The target is MLP-like protein 328 (MLP328) from Arabidopsis thaliana.

Target sequence: MATSGTYVTEVPLKGSAEKHYKRWRSENHLFPDAIGHHIQGVTIHDGEWDSHGAIKIWNYTCDGKPEVFKERREIDDENMAVTFRGLEGHVMEQLKVYDVIFQFIQKSPDDIICKITMIWEKQNDDMPEPSNYMKFVKSLAADMDDHVLKA

Starting antibody Fv, numbered sequentially along each chain: VH: EVQLVQSGAEVKKPGSSVKVSCKASGGTFSSYAIGWVRQAPGQGLEWMGGIIPIFGTADYAQKFQGRVTITADESTTTAYMELSGLTSDDTAVYYCAREGDYWYGMDVWGQGTTVTVSS VL: EIVLTQSPDFQSVTPKEKVTITCRASQSIGSSLHWYQQKPDQPPKLLIKYASQSFSGVPSRFSGSGSGTDFTLTINGLEAEDAGTYYCHQSYSLPYTFGPGTKVDIK

Modelled complex:
Amino acid sequence: MATSGTYVTEVPLKGSAEKHYKRWRSENHLFPDAIGHHIQGVTIHDGEWDSHGAIKIWNYTCDGKPEVFKERREIDDENMAVTFRGLEGHVMEQLKVYDVIFQFIQKSPDDIICKITMIWEKQNDDMPEPSNYMKFVKSLAADMDDHVLKA
Amino acid sequence: EVQLVQSGAEVKKPGSSVKVSCKASGGTFSSYAIGWVRQAPGQGLEWMGGIIPIFGTADYAQKFQGRVTITADESTTTAYMELSGLTSDDTAVYYCAREGDYWYGMDVWGQGTTVTVSS
Amino acid sequence: EIVLTQSPDFQSVTPKEKVTITCRASQSIGSSLHWYQQKPDQPPKLLIKYASQSFSGVPSRFSGSGSGTDFTLTINGLEAEDAGTYYCHQSYSLPYTFGPGTKVDIK
Repeated sequence: MATSGTYVTEVPLKGSAEKHYKRWRSENHLFPDAIGHHIQGVTIHDGEWDSHGAIKIWNYTCDGKPEVFKERREIDDENMAVTFRGLEGHVMEQLKVYDVIFQFIQKSPDDIICKITMIWEKQNDDMPEPSNYMKFVKSLAADMDDHVLKA
Repeated sequence: EVQLVQSGAEVKKPGSSVKVSCKASGGTFSSYAIGWVRQAPGQGLEWMGGIIPIFGTADYAQKFQGRVTITADESTTTAYMELSGLTSDDTAVYYCAREGDYWYGMDVWGQGTTVTVSS
Repeated sequence: EIVLTQSPDFQSVTPKEKVTITCRASQSIGSSLHWYQQKPDQPPKLLIKYASQSFSGVPSRFSGSGSGTDFTLTINGLEAEDAGTYYCHQSYSLPYTFGPGTKVDIK
């Protein structure tokens, strides 16, 4: 029984790691149009859409339940990685630490991997591990794949 | 079917304040923003501010900063907007609206509350 | 704060003809632009979300287009019940803002 941990998974995607990274790093306002059954809205609360330290609010549906999430992002352009650090939201009632790292890695000219790392700590021992949130973010990466290619 | 029902019309004197309630029913209250929009007679729509109930803090348009207070009570599924320092320019219909039902548009609107400020 | 402008302020249009309303943002807002219809003495109703997505139950004669700074609402074949005022609204950045409105009358 773990009160904190790290989940890691890889999602195979197509095309350019740079284009996928740009979508997640800078173009979150396109998510509702592309994957609206998952993400219903994204708005910027503080900073610029493409800046390190920006704060964004996400409206999403996880396991059929509408939820809201506020995150501060950290940008690592050298590794094509963006980190969403959890600040507030439904997930933060379950977890006191919730940081999700999306890293895009070019494997061949047309094949990439989105490596998703979720760092978490429960609010208390009674809370479930966040496996449902890991499943959710995997689905976001997988479903966004086609829409990046069509941009 | 989500519904927003607002409190009744009010007549106020200049310098006073008004508090309008917005009761939500038939849906999830905690995760969706409740925004407040006013419309003076013959004028356009003006966003005043909004709140996401689970966050507990509101954001305001700069024009109303310092005069408006927006709150939410999850136990009664009711949002409130209080506007202080009223002048005749504050005579308007005040709407509450849900700012995002899966899409950050305002998809559900209250019936409106007419506030008249006169001496 | 993001300023939205609309053009024209007013249109008087013969039934069955096409109505075009434009909305311009003071900075790029991607597709985070929504359109509302307001009939006299009623709350606004959402028509188009995210620039081009029709809201549930909206007649097919209403369509939206555009991205970035320039957006268009089109009514292709105006009906009598379409008379009213049309507003654009951005949800790209807090604080949210509305355009000043475009009044559409039936000739």

All structures and binding outcomes below are computed, and none has been measured.

Should H:S30R be made in CDR-H1, predicted recognition of the target will improve greatly. The starting antibody has no reliable pose, whereas this mutant docks with H:Arg30 forming a salt bridge to Glu93 on a target helix (antibody residues carry H: or L:, target residues no prefix). The long, positive side chain probably supplies an anchor that serine cannot. This becomes the parent sequence.

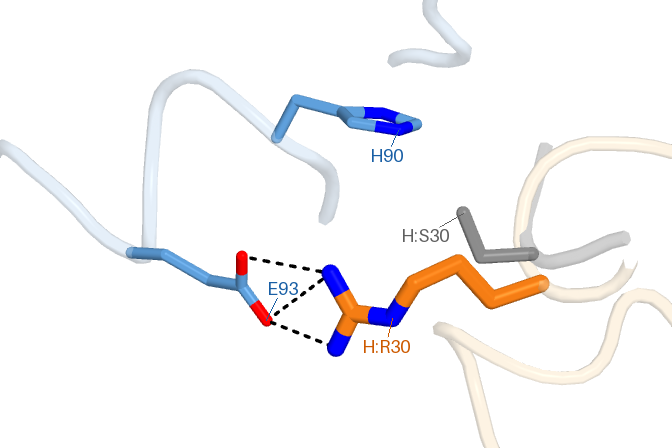
H:S30R beside target His90 and Glu93, with the old side chain gray, the new one orange and target residues blue. Only one of the repeated predictions is pictured each time, with dashes for its possible hydrogen bonds; the text follows the consensus of the predictions, so the two can differ.

If L:S32Y and L:Y92S are made together, the antibody is expected to bind about equally well. In CDR-L1, L:Ser32 only grazes His29, while the tyrosine rests against His29 and Pro32 and hydrogen-bonds to the Val42 backbone. In CDR-L3, L:Ser92 keeps the backbone hydrogen bond to Ile44 but gives up tyrosine's contacts with His29 and Trp49. Packing also shifts elsewhere, and the gains and losses may cancel. The parent sequence stays.

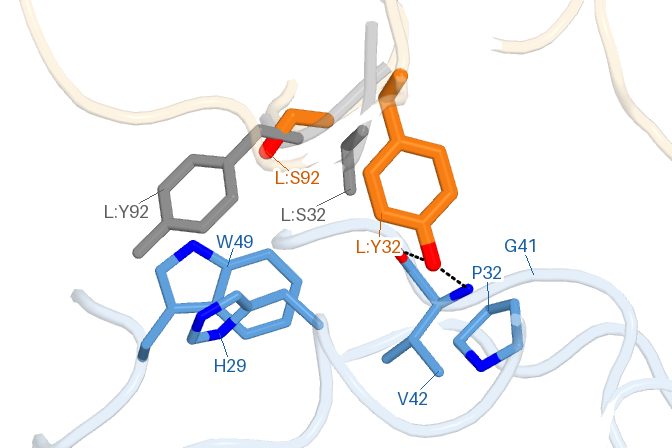
L:Y92S and L:S32Y with target His29, Pro32, Gly41, Val42 and Trp49.

Quick pass on L:Y92S alone: it seems to help predicted binding. Again the packing on His29 and Trp49 and the hydrogen bond to Trp49 go, while the backbone pairing with Ile44 survives. H:Trp103 takes over Asn59 from H:Tyr104, which now meets Pro32. The smaller residue may let the loops settle differently, though the contacts give no clear explanation. The comparison also suggests that L:S32Y was a cost in the previous mutant. L:Y92S is carried forward.

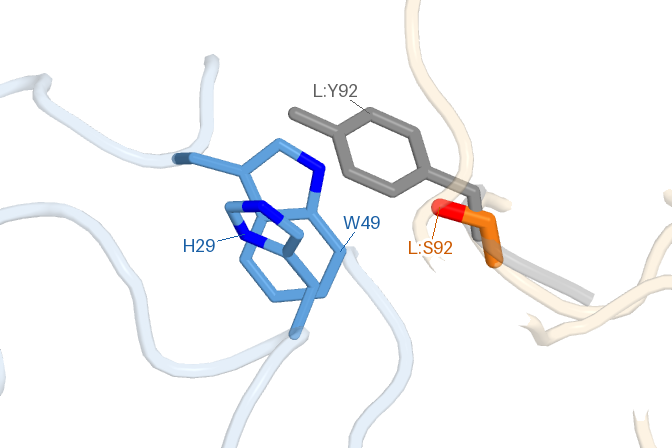
L:Y92S with target His29 and Trp49.

In terms of predicted binding, H:R30S with H:A33W makes the antibody far inferior to the parent sequence. The Glu93 salt bridge is removed, and no dependable pose remains. H:Ala33, also in CDR-H1, had no lasting target contact. Losing the arginine is the likely cause, although the tryptophan's bulk could contribute. Both mutations are dropped.

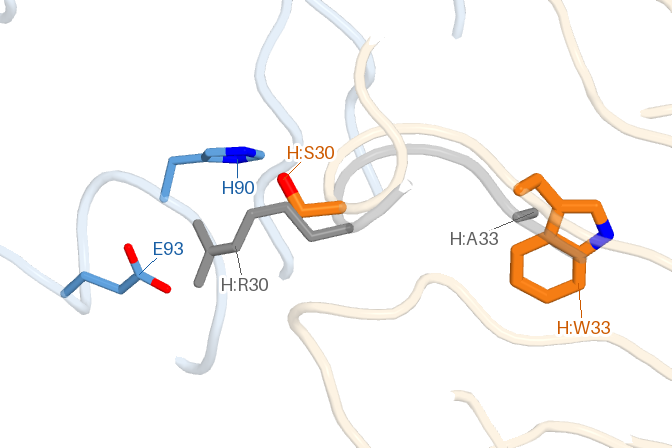
H:R30S and H:A33W with target His90 and Glu93.

Following H:R30S and H:I54F, the modelled complex is much less stable. H:Ile54 in CDR-H2 lay against His90 and Glu93, so both mutations disturb the same helical patch, and the docking becomes uncertain. This again points to H:Arg30 as an anchor, but leaves the phenylalanine's own effect unknown. The parent sequence is unchanged.

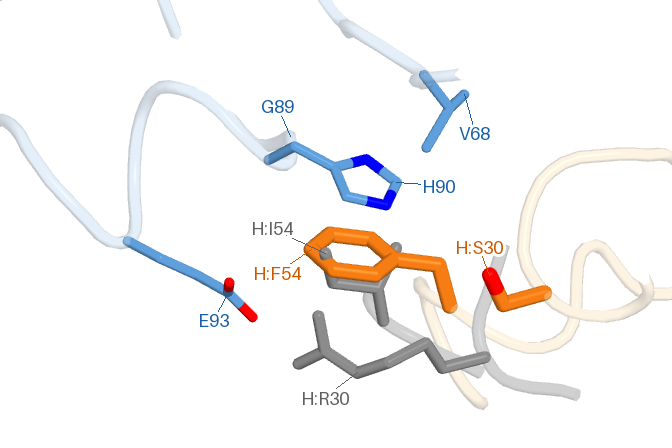
H:I54F and H:R30S with target Val68, Gly89, His90 and Glu93.

Should H:D101S and L:S93R be made, recognition is predicted to improve. L:Ser93 in CDR-L3 only brushed Thr43 and Ile44. Arginine lies along Ile44 and reaches a target loop, where it hydrogen-bonds to the Gly47 backbone and forms a salt bridge with Glu48. In CDR-H3, H:Ser101 just reaches Pro66, where aspartate had no persistent contact. The arginine looks like the larger contributor, but it is not tested alone. Both join the parent sequence.

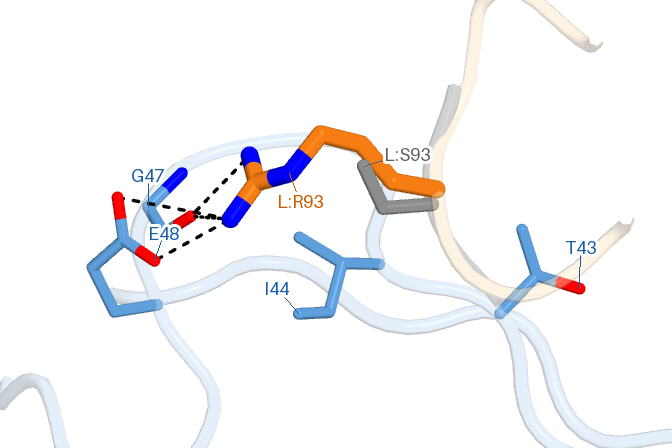
L:S93R with target Thr43, Ile44, Gly47 and Glu48.

If H:D59H, L:S31N, L:R93M and L:L94S are made, the antibody is expected to bind far worse. All four original residues were engaged: H:Asp59 hydrogen-bonded to His45, L:Ser31 to Asp33, L:Arg93 paired with Glu48, and L:Leu94 covered Thr43 and His45 while its backbone bonded to Ile44. Methionine cannot form the salt bridge, and serine offers little packing surface. The mutant cannot be placed reliably, so blame cannot be apportioned, and none of it is kept.

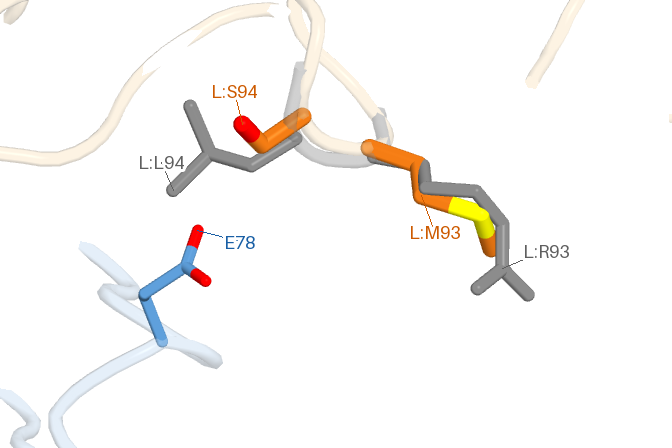
L:L94S and L:R93M with target Glu78, the old binder overlaid on the new pose.

Quick pass on H:F55W, L:S28L and L:L94Y: the set seems to hurt predicted binding badly. H:Phe55 in CDR-H2 nestled among Ile57, Val68, Lys70, Glu88 and Gly89 on the target's strands. L:Leu94 sat on Thr43 and His45, and L:Ser28 skimmed Trp49. Every replacement is larger, so crowding is plausible, but there is no trustworthy pose to check. The set is discarded.

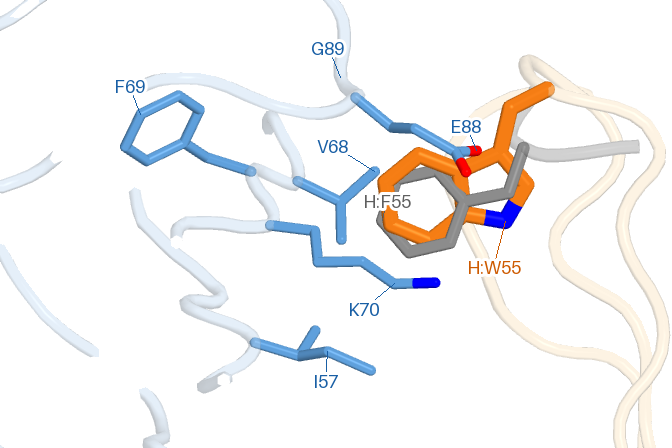
H:F55W with target Ile57, Val68, Phe69, Lys70, Glu88 and Gly89.

In terms of computed binding, combining H:G50W, H:E99Y, H:S101D, H:W103F and L:S32Y makes the antibody superior to the parent sequence. H:Trp103 in CDR-H3 hardly reached Gln40, whereas the smaller phenylalanine lies against Ile57, Trp58 and Asn59. L:Tyr32 replaces a glancing contact with packing on His29 and hydrogen bonds to the His29 and Val42 backbones. H:Trp50 and H:Asp101 touch the target only lightly, and H:Tyr99 has no steady contact.

Elsewhere, H:Tyr104 gains a hydrogen bond to the Gln40 backbone, L:Ser92 gains one to Thr43, and L:Tyr50 replaces L:Ser31 as the partner of Asp33. No single mutation can take the credit, especially as L:S32Y did not help earlier. All five are carried forward.

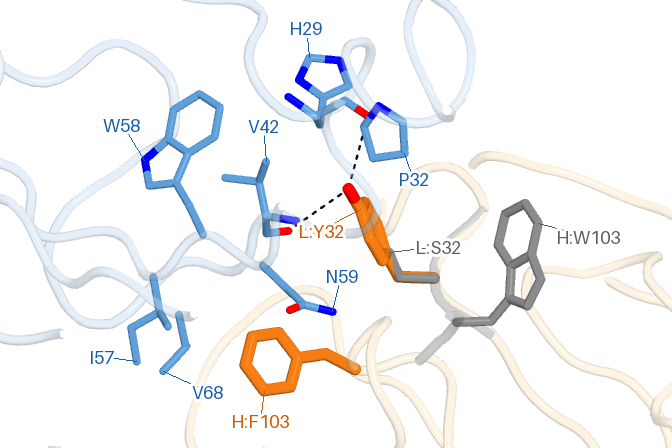
H:W103F and L:S32Y with target His29, Val42, Ile57, Trp58 and Asn59, the old binder overlaid on the new pose.

Following H:F103K, L:G30S and L:S31R, the complex is predicted to be more stable. H:Lys103 leaves Ile57 and Trp58, runs along Gly41, Val42 and Asn59, and hydrogen-bonds to the Gly41 backbone. Two previously idle CDR-L1 positions also engage: L:Ser30 meets His29, and L:Arg31 forms a salt bridge with Asp33 on the same helix. Matching another target acid with a positive charge plausibly helps, though the three effects are not separated. This is the new parent sequence.

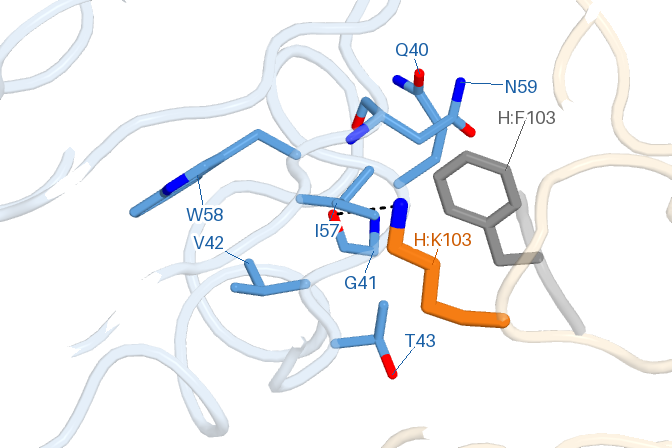
H:F103K with target Gln40 to Thr43 and Ile57 to Asn59.

Should L:S92F be made, predicted recognition will continue essentially unaltered. The ring restores packing on His29 and Trp49, and the backbone bonds to Thr43 and Ile44 persist. Meanwhile H:Tyr102 trades Asn59 and Val68 for Gln40. Since neither aromatic residue tried here beats serine, this position probably works mainly through its backbone. Serine stays.

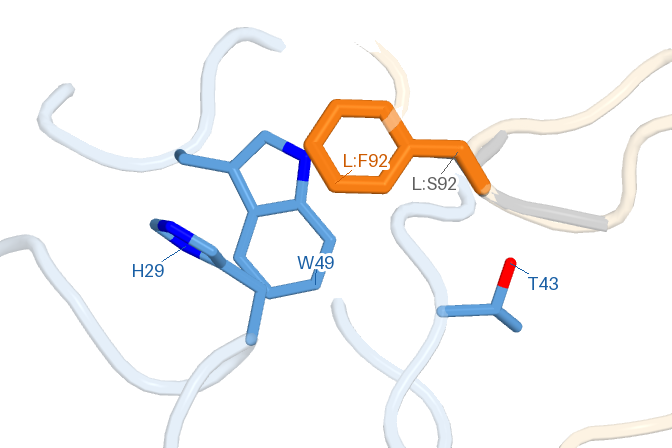
L:S92F with target His29, Thr43 and Trp49.

If H:G100A and H:Y104W are made in CDR-H3, the antibody is modelled to bind about as well as before. Neither glycine nor alanine holds a target contact. H:Trp104 keeps the hydrogen bond to the Gln40 backbone but loses tyrosine's packing on that residue, so the larger ring appears to add nothing. Neither mutation is adopted.

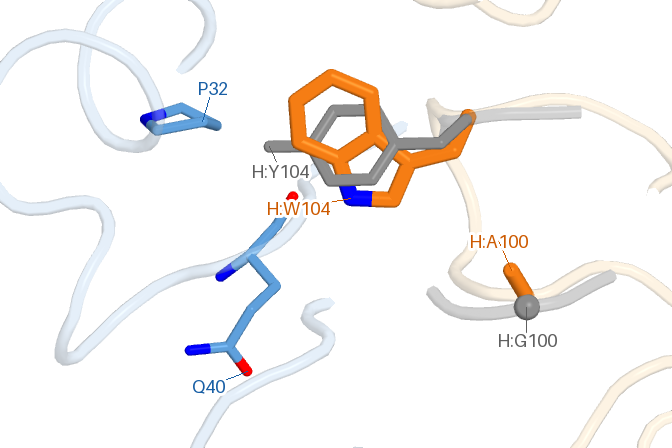
H:Y104W and H:G100A with target Pro32 and Gln40.

Quick pass on H:S31T in CDR-H1: it seems binding-neutral in the prediction. Threonine preserves the hydrogen bond to His90 and adds packing against Pro66, Glu67, Val68 and His90. However, H:Tyr102 moves from Asn59 and Val68 toward Pro32 and Gln40, which may offset the gain. The parent sequence keeps serine.

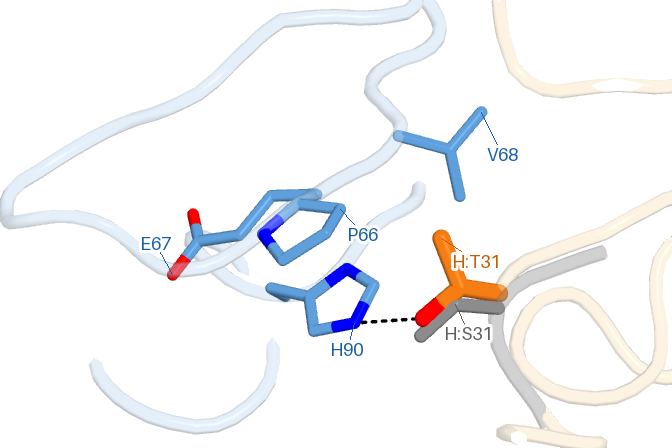
H:S31T with target Pro66, Glu67, Val68 and His90.

In terms of expected binding, H:K103R leaves the antibody on par with the parent sequence. Arginine gives up lysine's contacts with Gly41 and Val42, but stays against Asn59 and hydrogen-bonds to it. Either long, positive side chain apparently finds a partner here. Lysine is retained.

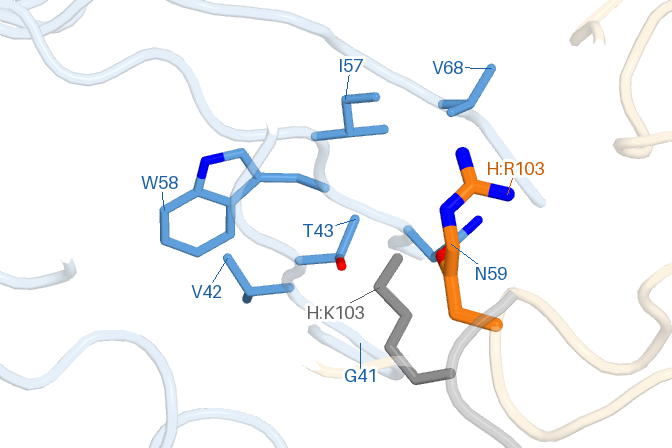
H:K103R with target Gly41 to Thr43, Ile57 to Asn59, and Val68.

Following H:Y102T, the computed complex is far less stable. This CDR-H3 tyrosine spanned Asn59 and Val68, and with threonine no convincing pose emerges. The ring changed partners in other mutants without a net penalty, so its bulk, or its influence on loop shape, may matter more than any particular contact. Tyrosine stays.

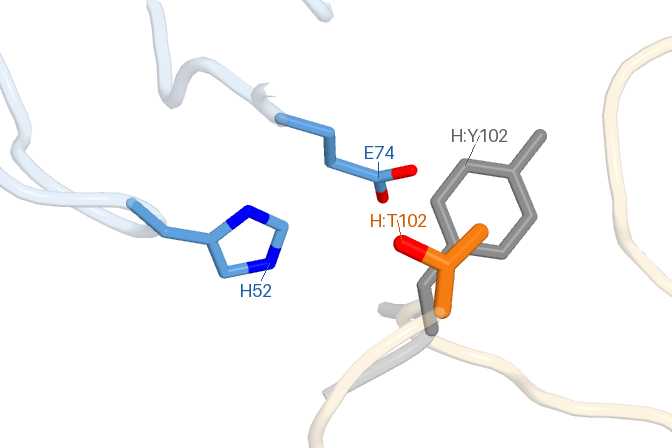
H:Y102T with target His52 and Glu74, the old binder overlaid on the new pose.

The best design overall is the parent sequence reached with H:F103K, L:G30S and L:S31R. It has a confidently modelled interface and is predicted to bind far better than the start. Its net mutations are H:S30R, H:G50W, H:E99Y, H:W103K, L:G30S, L:S31R, L:S32Y, L:Y92S and L:S93R.

Final sequence: VH: EVQLVQSGAEVKKPGSSVKVSCKASGGTFRSYAIGWVRQAPGQGLEWMGWIIPIFGTADYAQKFQGRVTITADESTTTAYMELSGLTSDDTAVYYCARYGDYKYGMDVWGQGTTVTVSS VL: EIVLTQSPDFQSVTPKEKVTITCRASQSISRYLHWYQQKPDQPPKLLIKYASQSFSGVPSRFSGSGSGTDFTLTINGLEAEDAGTYYCHQSSRLPYTFGPGTKVDIK

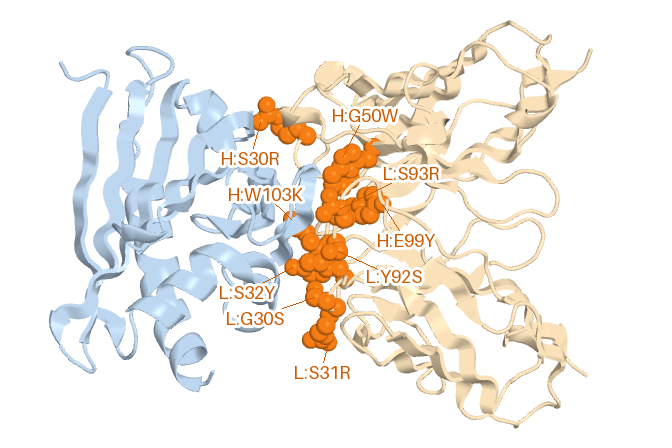
The final complex, with the target pale blue, the binder pale orange and side chains that differ from the start as orange spheres.

Against MLP328, the predictions favor positive side chains facing the target's acids: H:Arg30 at Glu93, L:Arg93 at Glu48 and L:Arg31 at Asp33. The first has the strongest support, since the others arrive with companion mutations. They also favor hydrophobic and aromatic packing, with H:Ile52 and H:Phe55 over Ile57 and Val68, H:Ile54 against His90, and H:Tyr102 across Asn59 and Val68.

Along the strand from Gln40 to His45, the preference is for hydrogen bonds. CDR-L3 pairs its backbone with Ile44 through L:Ser92 and L:Leu94, H:Asp59 meets His45, and H:Lys103, H:Tyr104 and L:Tyr32 bond to the target backbone. Arginine serves about as well as lysine at H:103, and a small side chain suffices at L:92.

The models argue against removing H:Arg30 or shrinking H:Tyr102. On the weaker evidence of combined mutations, they also discourage enlarging H:Phe55 or replacing H:Asp59, L:Arg93 or L:Leu94. Extra bulk at H:31, H:104 or L:92 brings no predicted gain, even where it adds contacts.